Side-chain substitutions in a minibinder against a BON domain protein

The starting design was a 70-residue helical minibinder, modelled with its first and third helices lying against a BON domain-containing protein from Chitinophagaceae.

Target sequence: MAKLDEKDAARLRAHEDQKIEQEINRKLSAVMAWDTSDIQITIHDGTVLLEGTVADTKAAEQTVLVVFTVRGVRKIENKIRIRRERMASTVSRSDSDFTSMSDEDQEKDKDE

Starting design: SEDDEELRSLRRLLVRIARMLYKEARKKKKAPKDKEFIERFLERIKSGSREKLEEIKEELRDIVAAFLED

Co-folded model of the target and the binder:
């Protein structure tokens, strides 16, 4: 039945992970719309860990979408941080203000 | 139990991808404002067996690839 031993299975998984990593790096290097240069990728058994920073939440989401398109990816752990927190930099911290920011952005349920 | 966790992780991934796509499609006015469409899709993910989830994953991969080419 199966003569495959654990060493052969591990070798196959490592080979698959290496192919996944190469493809992710190739796709991210081709991205022109946002800065992907500070993203670190670690892959184990098809689970992709994304770390590092990007400029805003949209860039992080689109990075996840790019990674999702790579065949063999089984799970994505997104730990990318957003560098642009400084947009709230006038802060004073939370109290800064103010108001409402309008928000439609909020999710939804809140209704308006 | 580890299988259950993996299945839960797969559902969470697919839900996240589907919501991101819907949000972007709404910004481009390419998806209906009525949320029923996305809610039915999410229900398929939440109630699907592992085999169905793998099919949905492939479906989403194709949709995402098309979205990114735009």
């Amino acid at each position: 039945m199966a003569k495959l031993d654990e060493k052969d299975a591990a070798r196959l998984r490592a080979h698959e992970d290496q192919k996944i990593e190469q493809e992710i790096n190739r796709k991210l290097s081709a991205v022109m719309a946002w800065d992907t240069s500070d993203i670190q990728i670690t892959i184990h058994d098809g689970t992709v860990l994304l770390e590092g920073t990007v400029a805003d939440t949209k860039a992080a989401e689109q990075t996840v979408l790019v990674v999702f398109t790579v065949r063999g990816v089984r799970k994505i752990e997104n730990k990318i941080r957003i560098r642009r927190e400084r947009m709230a930099s006038t802060v004073s911290r939370s109290d800064s203000d103010f108001t409402s920011m309008s928000d439609e952005d909020q999710e939804k349920d809140k209704d308006e | 139990s580890e299988d259950d966790e993996e299945l839960r992780s797969l559902r969470r991934l697919l839900v996240r991808i589907a919501r991101m796509l819907y949000k972007e499609a709404r910004k481009k006015k390419k998806a209906p404002k009525d949320k029923e469409f996305i809610e039915r899709f999410l229900e398929r993910i939440k109630s699907g067996s592992r085999e169905k989830l793998e099919e949905i994953k492939e479906e989403l991969r194709d949709i995402v690839a098309a979205f990114l080419e735009d």

The binder's Leu13, Leu14, Ile17, Met20, Leu60, Val64 and Leu68 covered a largely nonpolar patch around the target's Leu65 and Phe68. Charged residues lined the rim, where the binder's Lys23 paired with target Glu61 and its Glu58 with target Arg71. All structures and effects on binding described here came from prediction, not from measurement. Each candidate was made from the working design, the best so far, and compared with it. Substitutions always refer to the binder.

The first candidate carried Phe67→Ser, in the third helix, where the phenylalanine had no consistent contact with the target. The change was computed to be neutral and was not kept. Serine made no lasting contact either, so the ring seemed to contribute little at this stage.

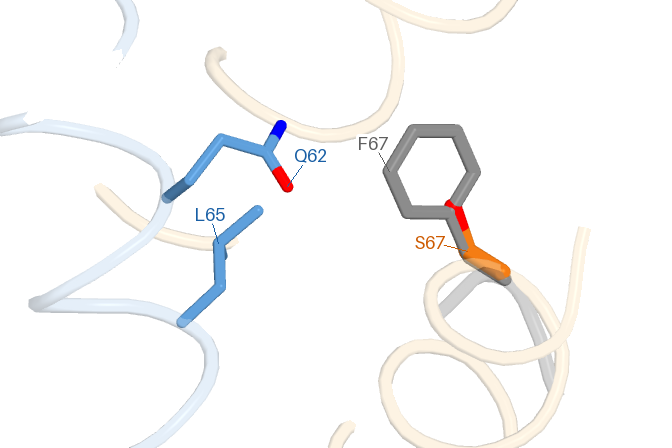
Phe67→Ser near target Gln62 and Leu65, with the old side chain in gray, the new one in orange and target residues in blue. Only one of the repeated predictions is pictured each time, with dashes for its possible hydrogen bonds; a bond that most other predictions lack is treated as absent in the text.

Ile17→Thr altered a first-helix residue that rested against target Leu65 and Phe68. It was computed to be favorable and entered the working design. Threonine touched only Phe68, and the binder's Lys57 lost its contact with that ring. Threonine keeps isoleucine's branched shape while being smaller and more polar, but the contacts did not explain the gain.

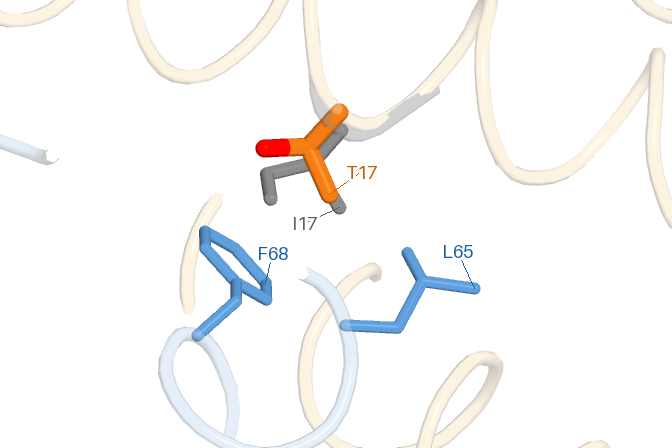
Ile17→Thr beside target Leu65 and Phe68, with the old binder overlaid on the new pose.

In the third helix, Ala65→Glu replaced a methyl group that only grazed target Thr69. The computed effect was favorable, and the substitution was kept. Glutamate lay against Thr69 and formed a salt bridge with target Lys27. Its length and negative charge probably let it use a partner beyond alanine's reach.

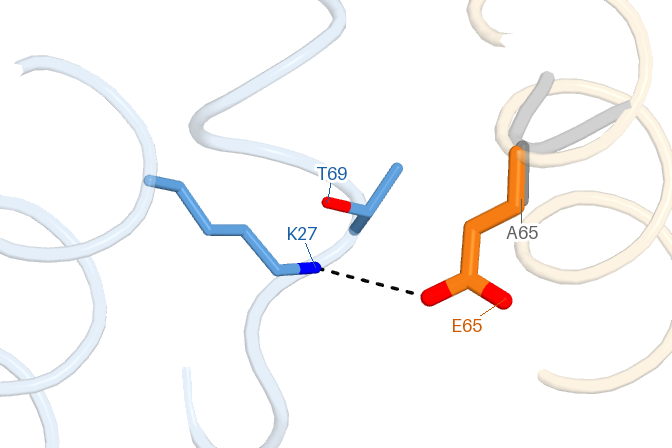
Ala65→Glu with target Lys27 and Thr69.

The binder's own Lys27, in the first helix, had no persistent target contact in the working design when Lys27→Met was tried. The prediction was essentially unchanged, and lysine stayed. Methionine found no partner, and a contact gained between binder Lys23 and target Glu61 brought no evident benefit.

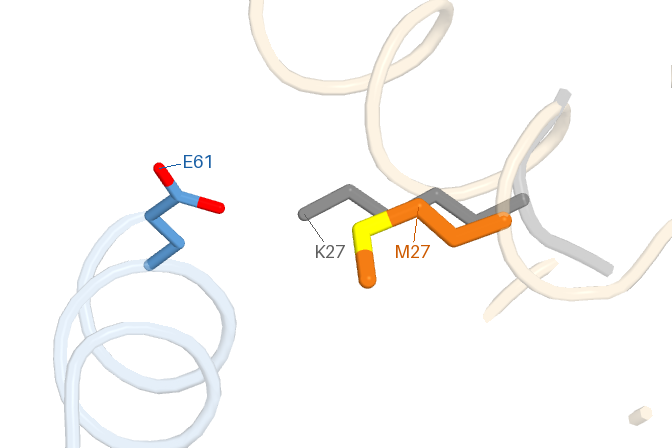
The binder's Lys27→Met near target Glu61.

Arg12→Glu reversed the charge of a first-helix residue that did not regularly touch the target. This was computed to be neutral and was set aside. Glutamate was equally unengaged, suggesting that charge mattered little here.

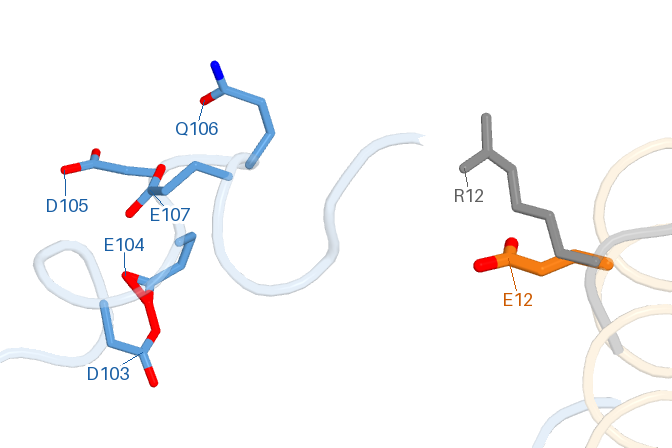
Arg12→Glu with the target stretch from Asp103 to Glu107.

Another candidate combined Glu5→Pro and Leu21→Gln in the first helix, where Glu5 had no stable contact and Leu21 merely brushed target Leu65. Together they made no appreciable computed difference, and neither was retained. Proline stayed clear of the target and glutamine brushed Leu65 as before, consistent with both positions being peripheral.

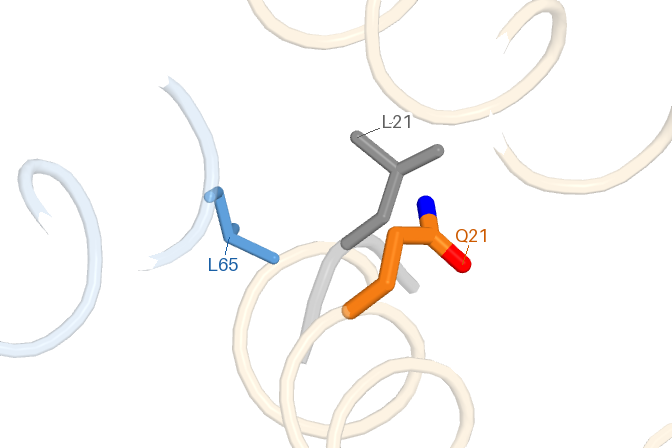
Leu21→Gln beside target Leu65.

Arg61→Glu reversed a charge in the third helix. The arginine had hydrogen-bonded to the backbone of target Thr69 and lain against Thr69 and Arg71, despite sharing the latter's positive charge. The substitution was computed to be strongly unfavorable and was dropped. The pose shifted, glutamate touched only target Phe68, and the salt bridge from binder Glu58 to target Arg71 disappeared. Arginine's reach and its hydrogen bond, which a carboxylate cannot donate, apparently outweighed any repulsion.

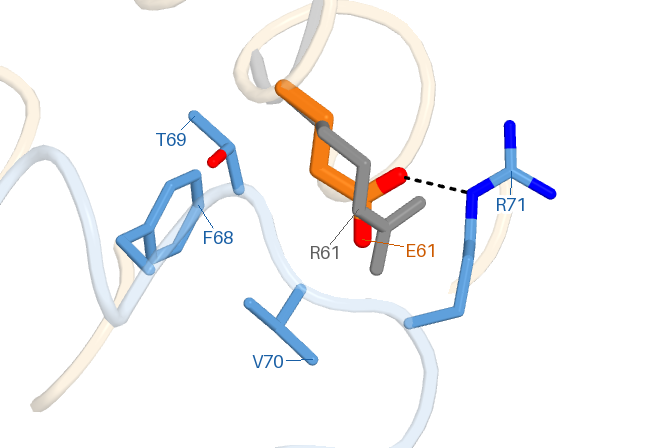
Arg61→Glu with target Phe68, Thr69, Val70 and Arg71.

Leu60→Arg changed a third-helix residue that sat against target Phe68. The computed result was highly unfavorable, so leucine remained. The variant could not be placed on the target with confidence. A long, charged side chain was probably a poor substitute for leucine in these nonpolar surroundings.

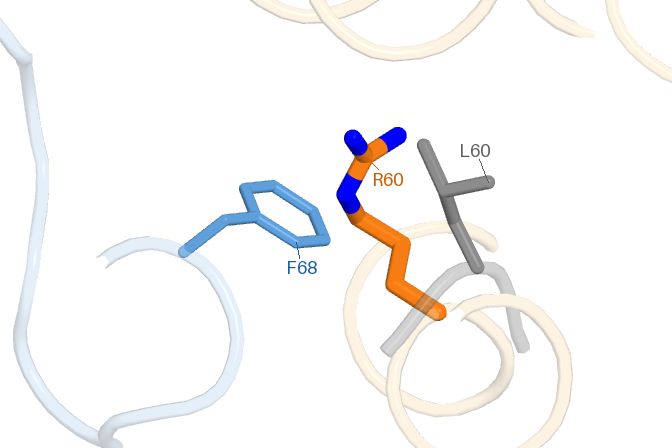
Leu60→Arg beside target Phe68, with the variant overlaid on the earlier pose.

Arg16→Lys and Glu65→Tyr were tried together. Arg16, in the first helix, had no regular partner, whereas Glu65 bridged to target Lys27 and touched Thr69. The pair was computed to be unfavorable and was discarded. Lys16 remained unengaged, and Tyr65 only skimmed Thr69. The lost salt bridge was the likelier cause, although this candidate could not separate the two changes.

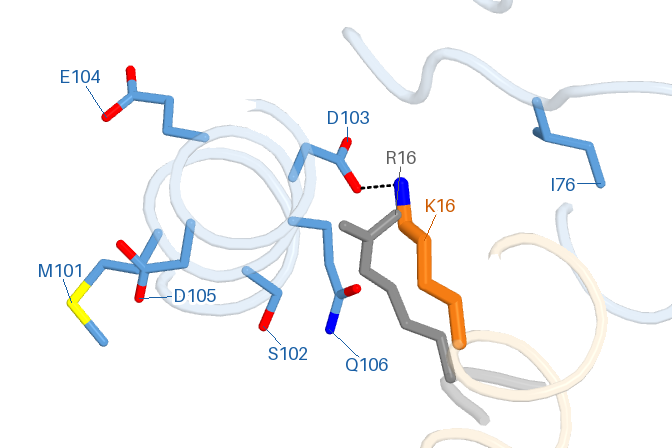
Arg16→Lys with target Ile76 and the stretch from Met101 to Gln106.

Lys23→Arg and Glu24→Met changed neighbors in the first helix. Lys23 by then had no dependable target contact, and Glu24 sat close to the like-charged target Glu61. The combination was computed to be favorable, and both joined the working design. Arg23 formed a salt bridge with Glu61, while Met24 settled against Glu61 and Gln62 of the target. Replacing a repulsion with packing and adding a charge pair could each have helped, but their shares were not resolved.

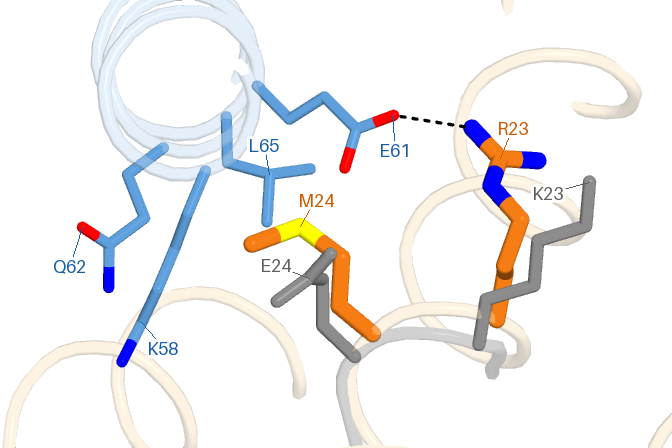
Glu24→Met and Lys23→Arg with target Lys58, Glu61, Gln62 and Leu65.

Leu13→Arg and Leu60→Tyr involved both contacting helices. Each leucine touched target Phe68, and Leu13 also reached Ile76. This candidate was computed to be markedly unfavorable and was abandoned. No reliable binding arrangement emerged. Charge at position 13, bulk at position 60, or both may have spoiled the fit around Phe68.

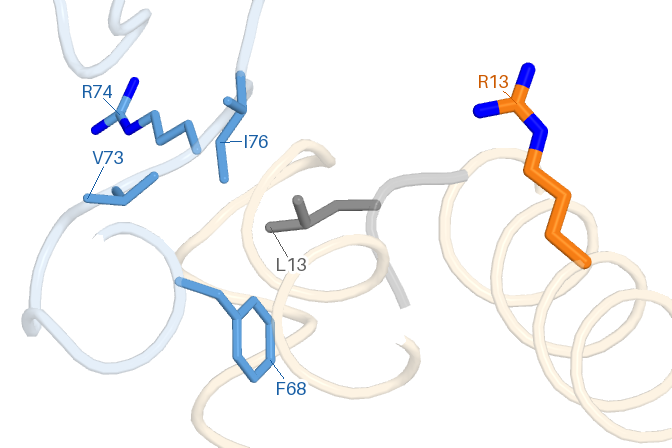
Leu13→Arg with target Phe68, Val73, Arg74 and Ile76, the variant overlaid on the earlier pose.

Val64→Phe enlarged a third-helix residue nestled among target Leu65, Phe68 and Thr69. The computed effect was strongly unfavorable, and valine was retained. The binder adopted a different pose, with the ring against target Lys27, Val31, Val66 and Thr69. The original space probably could not hold so large a group, however hydrophobic.

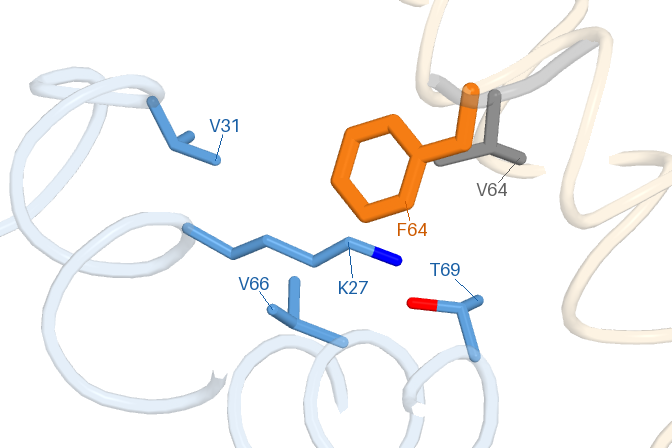
Val64→Phe with target Lys27, Val31, Val66 and Thr69, the old binder overlaid on the new pose.

Met24→Tyr replaced the methionine lying along target Glu61 and Gln62. It was computed to be very unfavorable and went no further. Tyrosine touched target Lys58 and Gln62 and hydrogen-bonded to the latter, but lost Glu61. A rigid ring may have followed this surface less well than a flexible chain, though the contacts hardly accounted for the size of the loss.

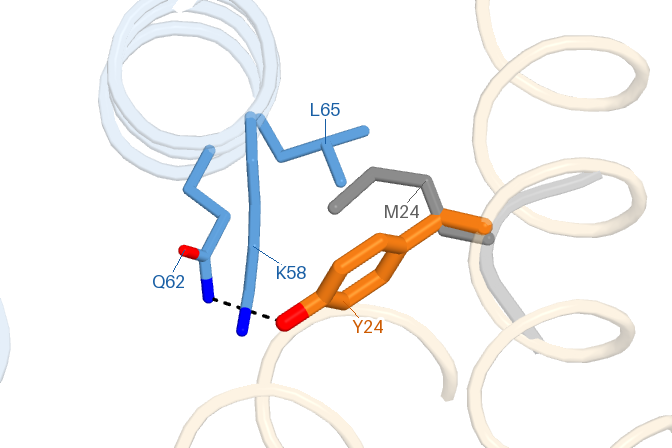
Met24→Tyr with target Lys58, Gln62 and Leu65, the old binder overlaid on the new pose.

Glu65→Tyr was then tried alone, again replacing the partner of target Lys27 and Thr69. The computed outcome was unfavorable, and glutamate stayed. This time tyrosine lay against Thr69 and hydrogen-bonded to Lys27. A neutral hydrogen bond seemed unable to replace the salt bridge, supporting the earlier suspicion about this position.

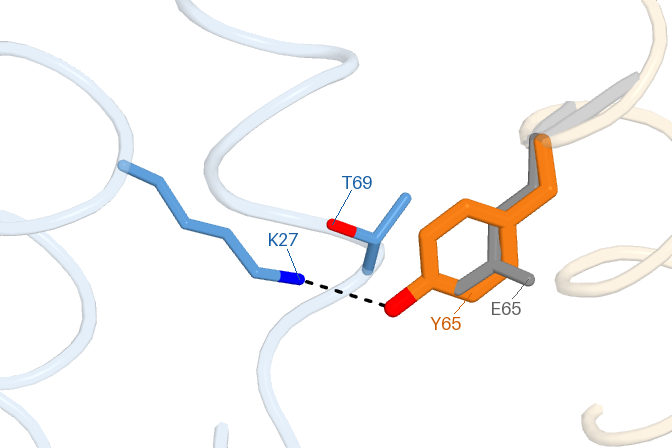
Glu65→Tyr with target Lys27 and Thr69, the old binder overlaid on the new pose.

Asp3→Tyr changed a residue near the binder's amino terminus that had no sustained target contact. Its computed effect was negligible, and it was not adopted. Tyrosine likewise lay too far away to engage the target.

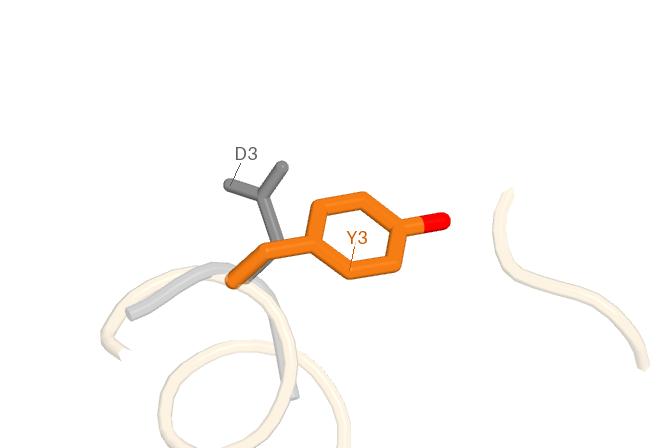
Asp3→Tyr, with the old binder overlaid on the new pose and no target residue close enough to draw.

Met20→Ile was paired with Ser47→Val. Met20, in the first helix, touched target Glu61, Val64 and Leu65, while Ser47, in the second, had no lasting contact. The candidate was computed to be about equal to the working design, which stood. Isoleucine kept the same partners, Val47 found none, and binder Met24 additionally reached target Lys58. Position 20 appeared to accept another nonpolar side chain of similar size.

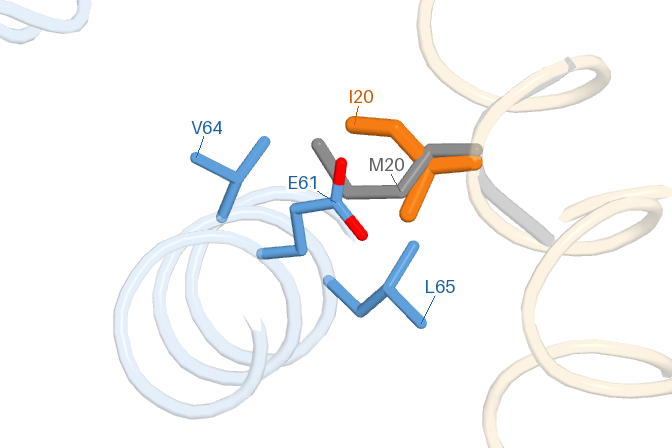
Met20→Ile with target Glu61, Val64 and Leu65, the old binder overlaid on the new pose.

Leu13→Phe and Phe67→Leu were made together. Leu13 touched target Phe68 and Ile76, and Phe67 had by now come to rest against target Leu65. The pair was computed to be strongly unfavorable and was rejected. Phe13 kept leucine's partners, but Leu67 did not hold onto Leu65, and binder Met24 lost target Glu61. Crowding at position 13 or lost packing at 67 could have been responsible. The earlier tolerance of serine at 67 did not settle this, since the ring had then been unengaged.

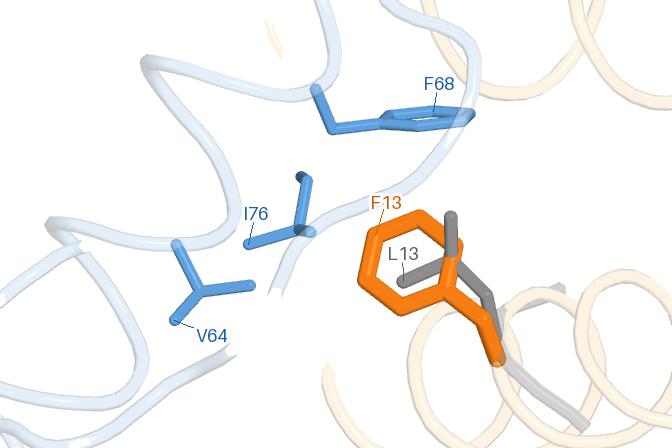
Leu13→Phe with target Val64, Phe68 and Ile76, the old binder overlaid on the new pose.

The best design overall carried Ile17→Thr, Lys23→Arg, Glu24→Met and Ala65→Glu. It was computed to be far more favorable than the starting design, and its interface was predicted with confidence.

Final design: SEDDEELRSLRRLLVRTARMLYRMARKKKKAPKDKEFIERFLERIKSGSREKLEEIKEELRDIVEAFLED

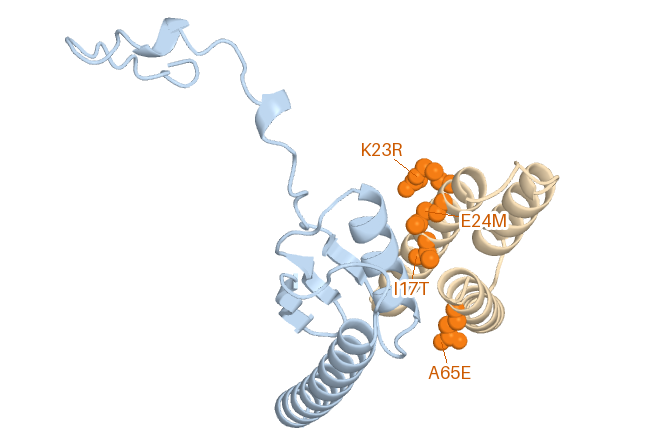
The final complex, with the target in pale blue, the binder in pale orange and side chains that differ from the start as orange spheres.

For this target, the predictions favored a core of modestly sized, mostly nonpolar side chains over target Leu65 and Phe68. On the binder, that meant leucine at 13 and 60, valine at 64, threonine rather than isoleucine at 17, and methionine or isoleucine at 20. The binder's Leu14, Phe67 and Leu68 completed the patch, and its Lys57 hydrogen-bonded to the backbone of target Val73. At the rim, the predictions favored Arg23 with Met24 facing target Glu61, Glu65 opposite target Lys27, and Arg61 bonded to the backbone of target Thr69, next to the bridge from binder Glu58 to target Arg71.

The predictions argued against an aromatic ring at binder position 24, 64 or 65, arginine at 60 and glutamate at 61, and they warranted caution with bulk or charge at 13, which was tested only in pairs. Substitutions confined to positions away from the interface made little computed difference.